# Mutating a minibinder against HypA

The target is hydrogenase maturation factor HypA from Bacteroidota.

Target sequence: MHELSIALGIVKIAEDETAKAKAEKVTKIELEIGVLAGIEIDSLNFVWSSAVENTVLENAEKEILIIDGIGKCIDCDTEFAMENIYDCCPNCGSNFKGILKGKELKVKTLEVI

Starting binder sequence: VSRIVSRYLVLLIDLNRDEIVREEIFSSDEDANRTAYRYEKEVSSRYRGWRGATEPLRVAGREFDVEDIELLIEQDNGYAVAVIREFVLELQ

The two are predicted to dock like this:
Amino acid sequence: MHELSIALGIVKIAEDETAKAKAEKVTKIELEIGVLAGIEIDSLNFVWSSAVENTVLENAEKEILIIDGIGKCIDCDTEFAMENIYDCCPNCGSNFKGILKGKELKVKTLEVI
Amino acid sequence: VSRIVSRYLVLLIDLNRDEIVREEIFSSDEDANRTAYRYEKEVSSRYRGWRGATEPLRVAGREFDVEDIELLIEQDNGYAVAVIREFVLELQ
């Protein structure tokens, strides 16, 4: 359900952009998805074909660009690589961090016809 | 241009009373986490419990899915602090 809602949001974006370009179909879509975005790529791929059926994206090639995670500790300001949103600061063990990179979910490009 | 953006909900919860004591909404991950940090300091000086969730959080008639919970810290005194991230389609 989470990934299906995301896919449907992407469809809406693609339909709006394709209409603005006065095109009919998308041939390729590039997505940027951060490792910390809470999105299971396999789950997104599983629901994708159903979500895009009878839309401008139905036959589009899909490319997903994975963005690595970088956090900054609120307690000690250490910047650190993150693979999981729950990762603690390696310097002081704090649970509290800001995310500098890795929370992306955006349409990077659309190729239309 | 329409886009998918994040909305952050930061909760201070009294689990014993099934009550959301505070709730603040942010568009920024950093602001949300700084607020969660502040809530935790106000109710306890010690971390006790989970840093995340393995099941949905249910409180005060609301339910938050596991995949939306980015932080859940439960204290022995019955308070909890949660950070919930939701994706929102922003239409232009």
């Amino acid at each position: 359900m989470h990934e299906l809602s995301i896919a449907l949001g992407i469809v809406k974006i693609a339909e709006d952009e394709t209409a603005k370009a006065k095109a009919e179909k998308v041939t390729k879509i590039e997505l940027e998805i951060g490792v910390l975005a809470g999105i299971e790529i396999d789950s997104l791929n599983f629901v994708w074909s159903s979500a895009v059926e009878n839309t401008v994206l139905e036959n589009a090639e899909k490319e997903i660009l994975i963005i690595d995670g970088i956090g900054k500790c609120i307690d000690c300001d250490t910047e650190f690589a993150m693979e999981n949103i729950y990762d603690c600061c390696p310097n002081c063990g704090s649970n509290f961090k800001g995310i500098l990179k890795g929370k992306e979910l955006k349409v990077k490009t659309l190729e239309v016809i | 241009v329409s886009r998918i953006v994040s909305r952050y909900l930061v909760l201070l919860i009294d689990l014993n009373r099934d009550e959301i004591v505070r709730e603040e909404i942010f568009s920024s991950d950093e602001d949300a986490n700084r607020t969660a940090y502040r809530y935790e300091k106000e109710v306890s000086s010690r971390y006790r419990g989970w840093r995340g969730a393995t099941e949905p959080l249910r409180v005060a008639g609301r339910e938050f899915d596991v995949e939306d919970i980015e932080l859940l810290i439960e204290q022995d005194n019955g308070y909890a602090v949660a950070v919930i991230r939701e994706f929102v389609l922003e239409l232009q």

All structures and effects on binding described here come from computational prediction, and none is measured in the laboratory.

## Round 1: E70F

With E70F, the complex is predicted to stay about as stable as the starting design, which remains the baseline. On binder strand 5, E70 rests against target I85 and forms a salt bridge with target K103. Phenylalanine gives up both and meets target K106 in a shifted pose, where new contacts may offset the loss.

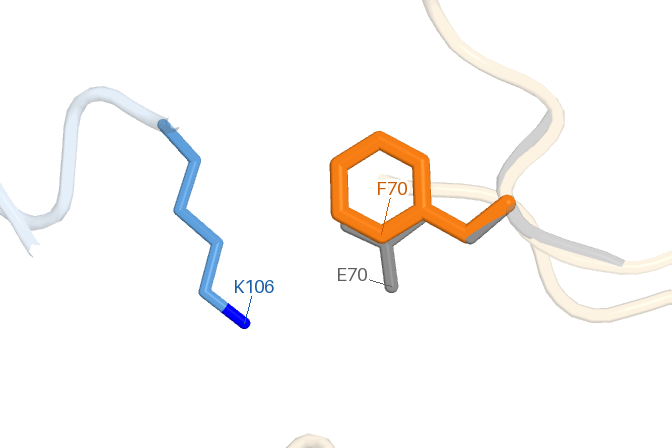
E70F near target K106, with the binders overlaid, the old side chain gray, the new one orange and target residues blue. Only one of the repeated predictions is pictured each time, with dashes for its possible hydrogen bonds; only those that persist from model to model count as bonds in the text.

## Round 2: V1D and E67L

Under V1D and E67L, predicted affinity hardly moves, so the baseline stands. The pose shifts, and binder loop position 1 goes from grazing target E17 and K20 to grazing V112 and I113. Binder loop position 67 loses its contact with target H2 at no evident net cost.

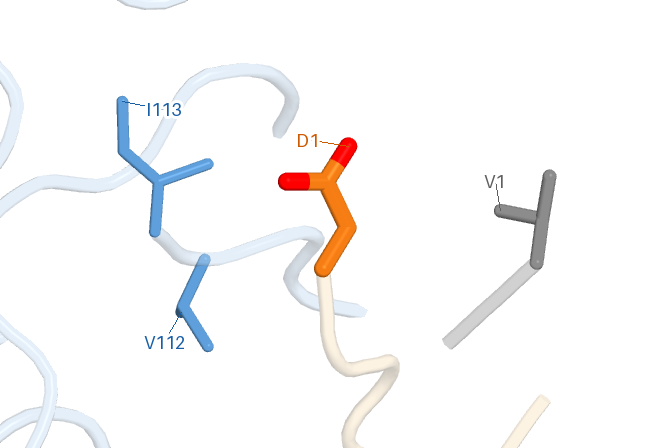
V1D with target V112 and I113, the old binder overlaid on the new pose.

## Round 3: D68T and I73Y

Predicted affinity after D68T and I73Y is essentially unchanged, and neither is kept. Binder loop residue D68 only brushes target H2, while I73 on strand 5 lies against target F96. Neither replacement holds a steady contact, and the binder appears to compensate by shifting.

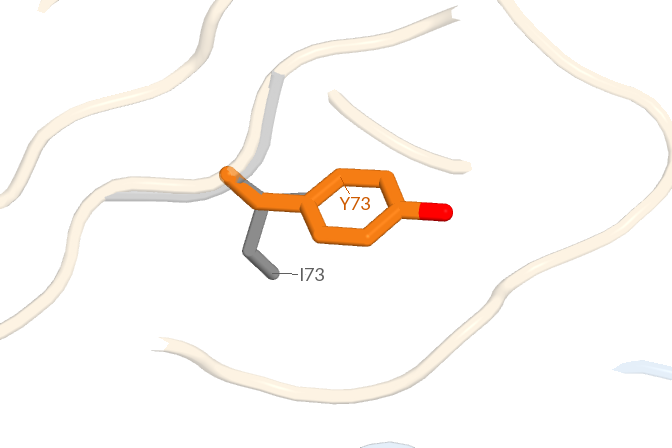
I73Y with the binders overlaid and no target residue near enough to draw.

## Round 4: S2N and E67L

With S2N and E67L, the modelled complex holds about as well as before, and the baseline stays. Binder loop position 2 trades a hydrogen bond to target D16 for a backbone-to-backbone one with target V112, and L67 again leaves target H2. This pose also shifts, suggesting that the starting design has several comparable placements.

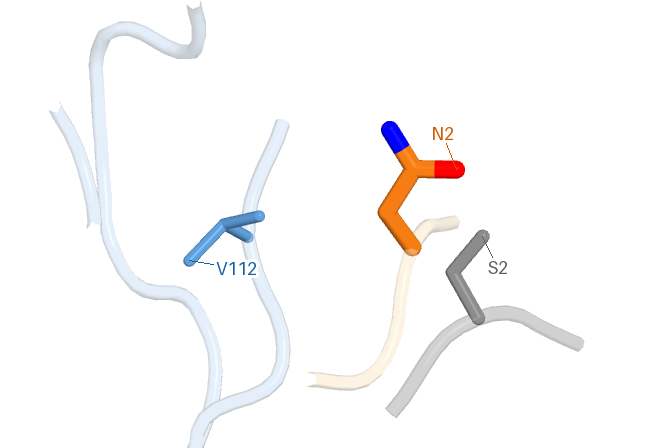
S2N with target V112, the old binder overlaid on the new pose.

## Round 5: Y37R

Under Y37R, predicted affinity moves upward, and this variant becomes the baseline. On binder helix 1, tyrosine hydrogen-bonds to target D75 and leans on target F96. Arginine keeps the F96 contact and makes a salt bridge with D75, while binder Y47 gains a hydrogen bond to target N95. A long side chain with a positive tip probably suits this pairing of an aromatic ring and an acid.

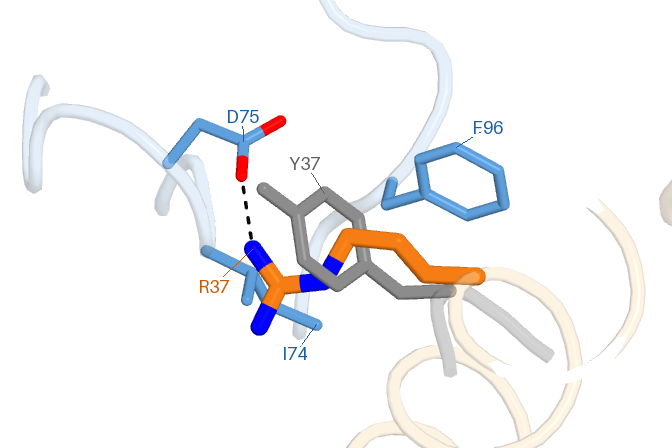
Y37R with target I74, D75 and F96.

## Round 6: A36F and R85W

Predicted affinity after A36F and R85W is sharply reduced, and both are dropped. In the baseline, A36 on helix 1 touches target F96, and R85 on strand 6 hydrogen-bonds to the target backbone at A37 and K103. The variant docks differently, with F36 lacking a steady partner and W85 against target K106. Crowding at 36 or lost hydrogen bonds at 85 could be responsible.

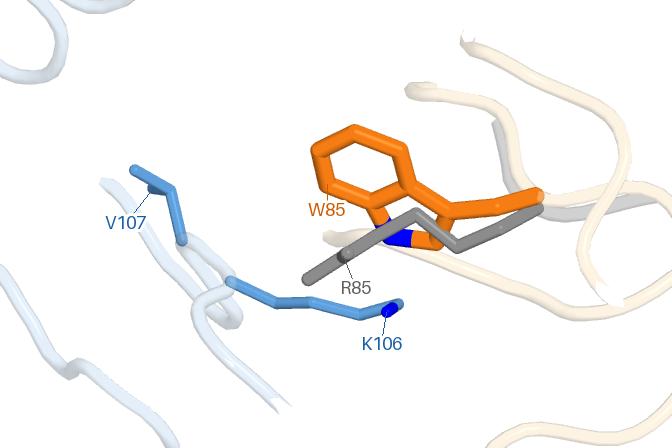
R85W with target K106 and V107, the binders overlaid.

## Round 7: L71K

Owing to L71K, the modelled complex weakens, so leucine stays. L71 on binder strand 5 sits against target F96, whereas lysine finds no lasting contact and the binder takes a different pose. A charged group is probably a poor substitute in this hydrophobic patch.

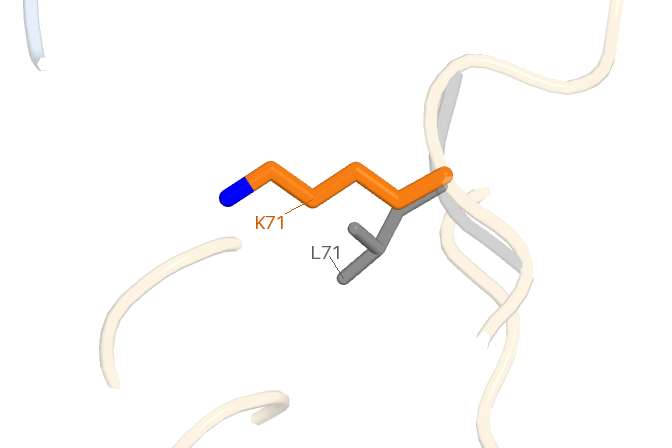
L71K with the binders overlaid and no target residue within drawing range.

## Round 8: I4F and E67Q

Under I4F and E67Q, predicted affinity rises, and both join the baseline. On binder strand 1, F4 keeps the contacts of isoleucine with target G9, I13 and L105 and also reaches I6 and I10. Glycine's lack of a side chain plausibly leaves room for the ring. Binder Q67 still touches target H2 and adds hydrogen bonds to target E3 and the G38 backbone, which an amide can donate and a carboxylate cannot. Binder F87 loses touch with H2. Either mutation, or both, could account for the gain.

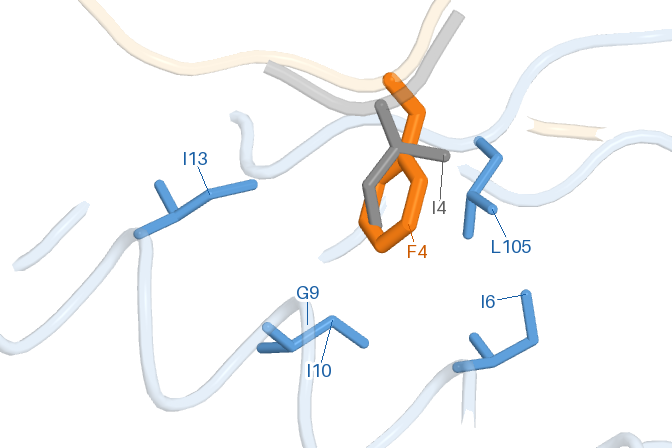
I4F with target I6, G9, I10, I13 and L105.

## Round 9: D29E and L71Y

Predicted affinity after D29E and L71Y is greatly reduced, and the pair is discarded. In the baseline, D29 on helix 1 fits against target G98 and I99 and hydrogen-bonds to the I99 backbone, while L71 meets target F96. Both replacements are larger and may not fit, but the variant has no reliable placement from which to read a cause.

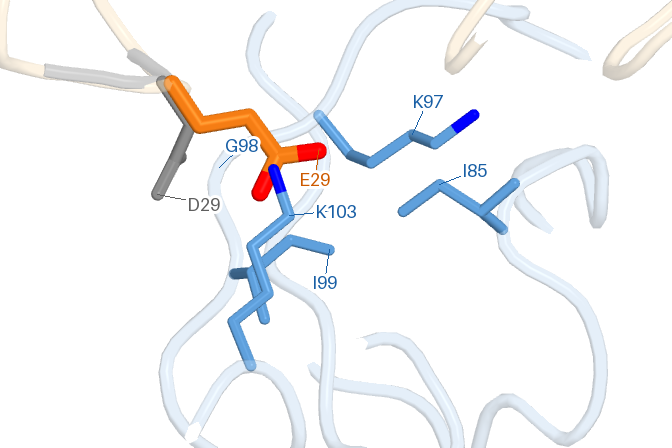
D29E overlaid on the earlier pose, with target I85, K97, G98, I99 and K103.

## Round 10: E70V and R85E

Owing to E70V and R85E, the complex is predicted to weaken, and the baseline is retained. Binder V70 still touches target I85, and the salt bridge to target K103 passes from position 70 to binder E85. However, the hydrogen bond to the target A37 backbone disappears, binder Y8 loses its bond to K103, and binder F87 separates from target I6 and I39. The relocated salt bridge apparently cannot cover these losses.

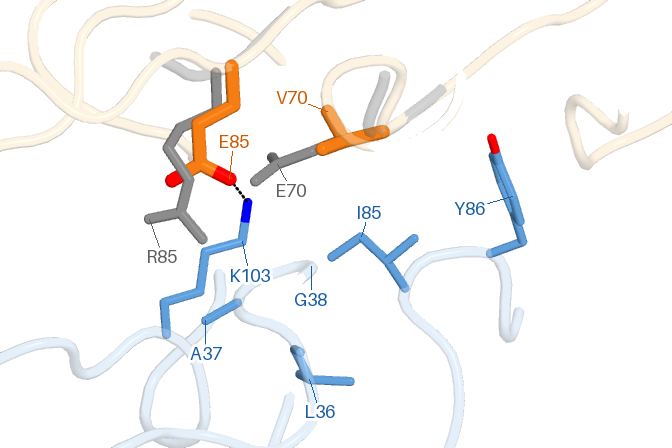
R85E and E70V with target L36, A37, G38, I85, Y86 and K103.

## Round 11: I69F

Under I69F, predicted affinity stays about level, and the mutation is not kept. Binder loop residues 69 and A53 lose their backbone hydrogen bonds to target Y86, binder R51 leaves target N95, and the new ring only skims target I85. Binder W50 settles against Y86, which may compensate.

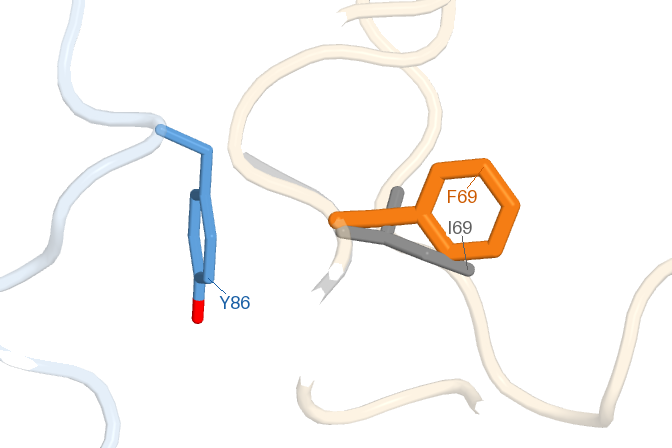
I69F with target Y86.

## Round 12: Q67E and R85F

Predicted affinity after Q67E and R85F is much reduced, leaving the baseline in place. The pair removes the side chains that hydrogen-bond to target E3 and the target backbone at G38 and A37, and it returns an acid to the vicinity of E3. That may explain the drop, though no dependable pose emerges to check it against.

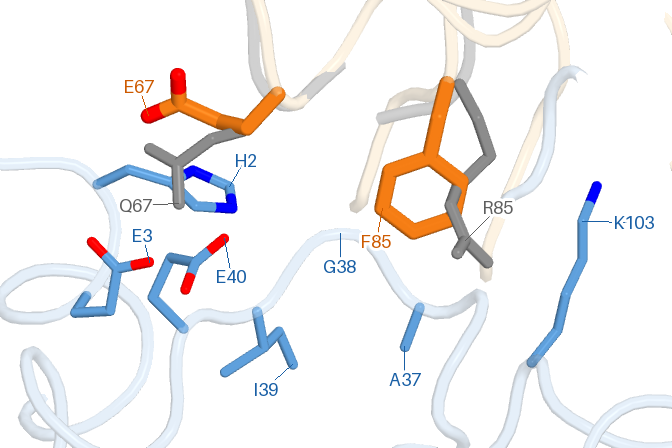
R85F and Q67E overlaid on the earlier pose, with target H2, E3, A37, G38, I39, E40 and K103.

## Round 13: R34F and Q67H

Owing to R34F and Q67H, the modelled complex weakens severely, and neither is adopted. In the baseline, R34 on helix 1 lies against target I74, and Q67 bonds to target E3 and G38. Histidine may not match the reach of glutamine, but the variant cannot be placed with confidence and either mutation could be at fault.

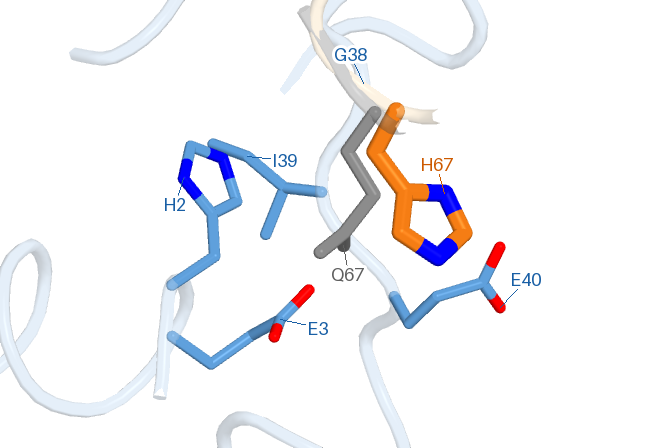
Q67H overlaid on the earlier pose, with target H2, E3, G38, I39 and E40.

## Round 14: R85P

Under R85P, predicted affinity moves downward, so arginine stays. Proline loses the hydrogen bond to the target A37 backbone and scarcely reaches target K103. Binder Y8, A53 and Q67 also lose contacts. This single mutation supports a role for arginine as a hydrogen-bond donor, although proline may also distort strand 6.

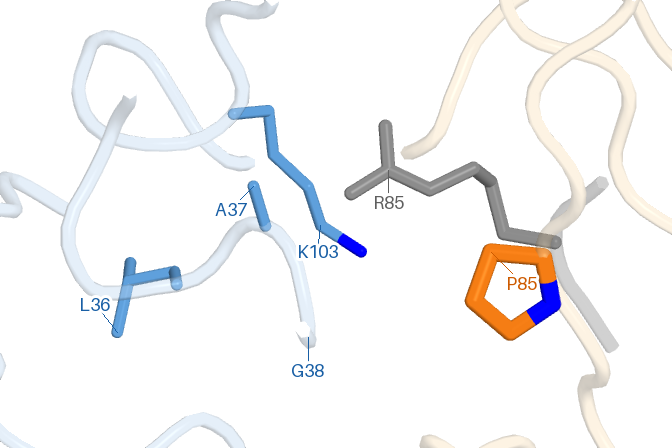
R85P with target L36, A37, G38 and K103.

## Round 15: N33Y and E70V

Predicted affinity after N33Y and E70V is improved, and both enter the baseline. On binder helix 1, Y33 gives up a hydrogen bond to the target K97 backbone but covers target F96 as well as K97. Binder V70 keeps target I85 and forgoes the salt bridge to K103. Binder E30 gains contact with target I74, while binder Y8, R51 and F87 shed contacts. Nonpolar packing may outweigh these losses, but neither mutation is tested alone, and E70V also appears in the unfavorable pair of round 10.

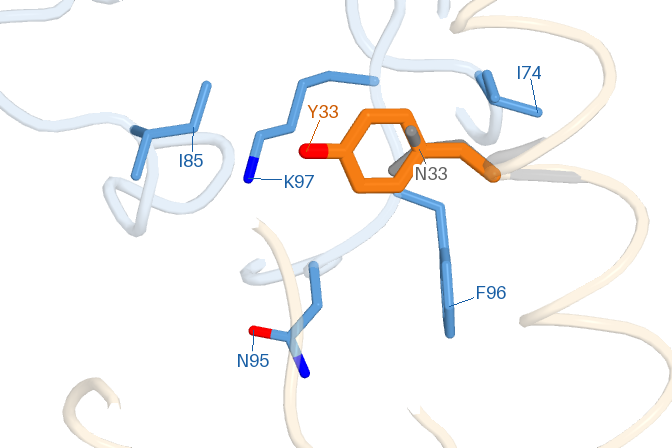
N33Y with target I74, I85, N95, F96 and K97.

## Round 16: V70D

Owing to V70D, the complex is expected to weaken, and valine is retained. Binder D70 touches target I85 and forms a salt bridge with target K103, but binder D29 loses its own bridge to that lysine, and binder L91 leaves target K12. The two acids may compete for one partner, with the added cost of a short, charged side chain beside I85.

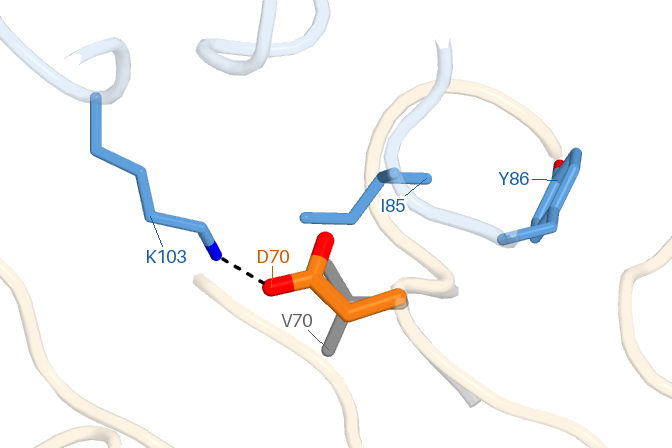
V70D with target I85, Y86 and K103.

## Round 17: E30V and V66A

Under E30V and V66A, computed affinity barely changes, and the baseline holds. On binder helix 1, V30 touches target I74 as glutamate does, while loop position 66 loses only a glancing contact with target Y86. Binder D29 no longer nestles against target I99, with little apparent net effect.

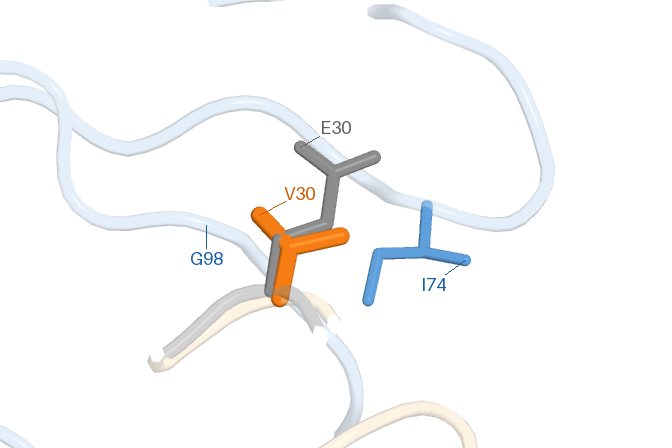
E30V with target I74 and G98.

## Round 18: F87Q

Predicted affinity after F87Q is reduced, so phenylalanine stays. On binder strand 6, F87 presses against target A37 and L105. Glutamine exchanges that packing for a hydrogen bond to the A37 backbone, which seems a poor trade on this nonpolar surface.

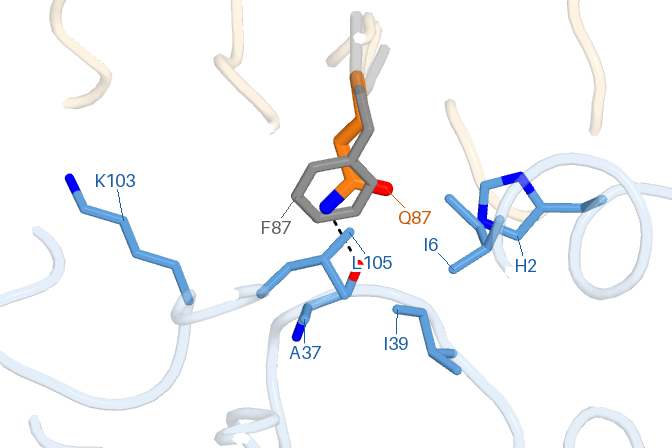
F87Q with target H2, I6, A37, I39, K103 and L105.

## The resulting design

The best design is the baseline from round 15, which carries I4F, N33Y, Y37R, E67Q and E70V. It has a confidently modelled interface and is predicted to bind far better than the start.

Final binder sequence: VSRFVSRYLVLLIDLNRDEIVREEIFSSDEDAYRTARRYEKEVSSRYRGWRGATEPLRVAGREFDVQDIVLLIEQDNGYAVAVIREFVLELQ

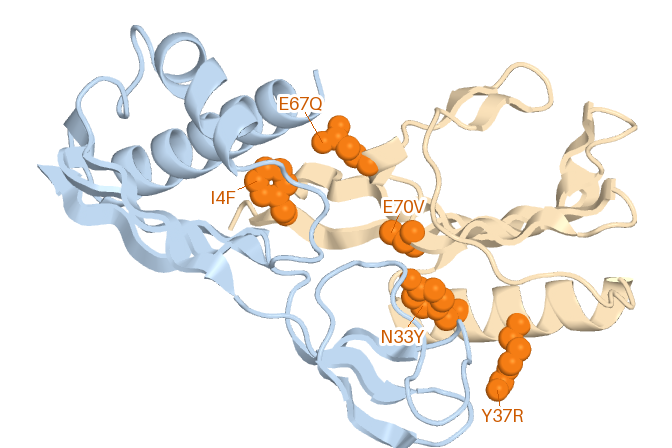
The whole final complex, with the target pale blue, the binder pale orange and side chains that differ from the start as orange spheres.

## What HypA wants from a binder

The predictions favor covering two hydrophobic patches. The target surface formed by I6, G9, I10, I13, A37 and L105 takes the aromatic rings of binder F4 and F87. Target F96 is surrounded by binder Y33, A36, R37, E40, L71 and I73, with V70 on nearby target I85. Single mutations support leucine at 71 and phenylalanine at 87, while the evidence for F4 and Y33 comes from pairs.

Around these patches, the predictions favor polar side chains with specific partners. The clearest case is binder R37 opposite target D75. Binder R85 bonds to the target backbone at L36 and A37, and every variant replacing it fares worse. Binder Q67, facing target E3 and G38, and binder D29, facing target I99 and K103, also look worth keeping, though they are only changed alongside other positions.

The predictions argue against lysine at 71, glutamine at 87 and aspartate at 70, and more tentatively against extra bulk at 29, 36 and 71. A new salt bridge or hydrogen bond is not enough to raise predicted affinity, and should be weighed against the packing and bonds it displaces.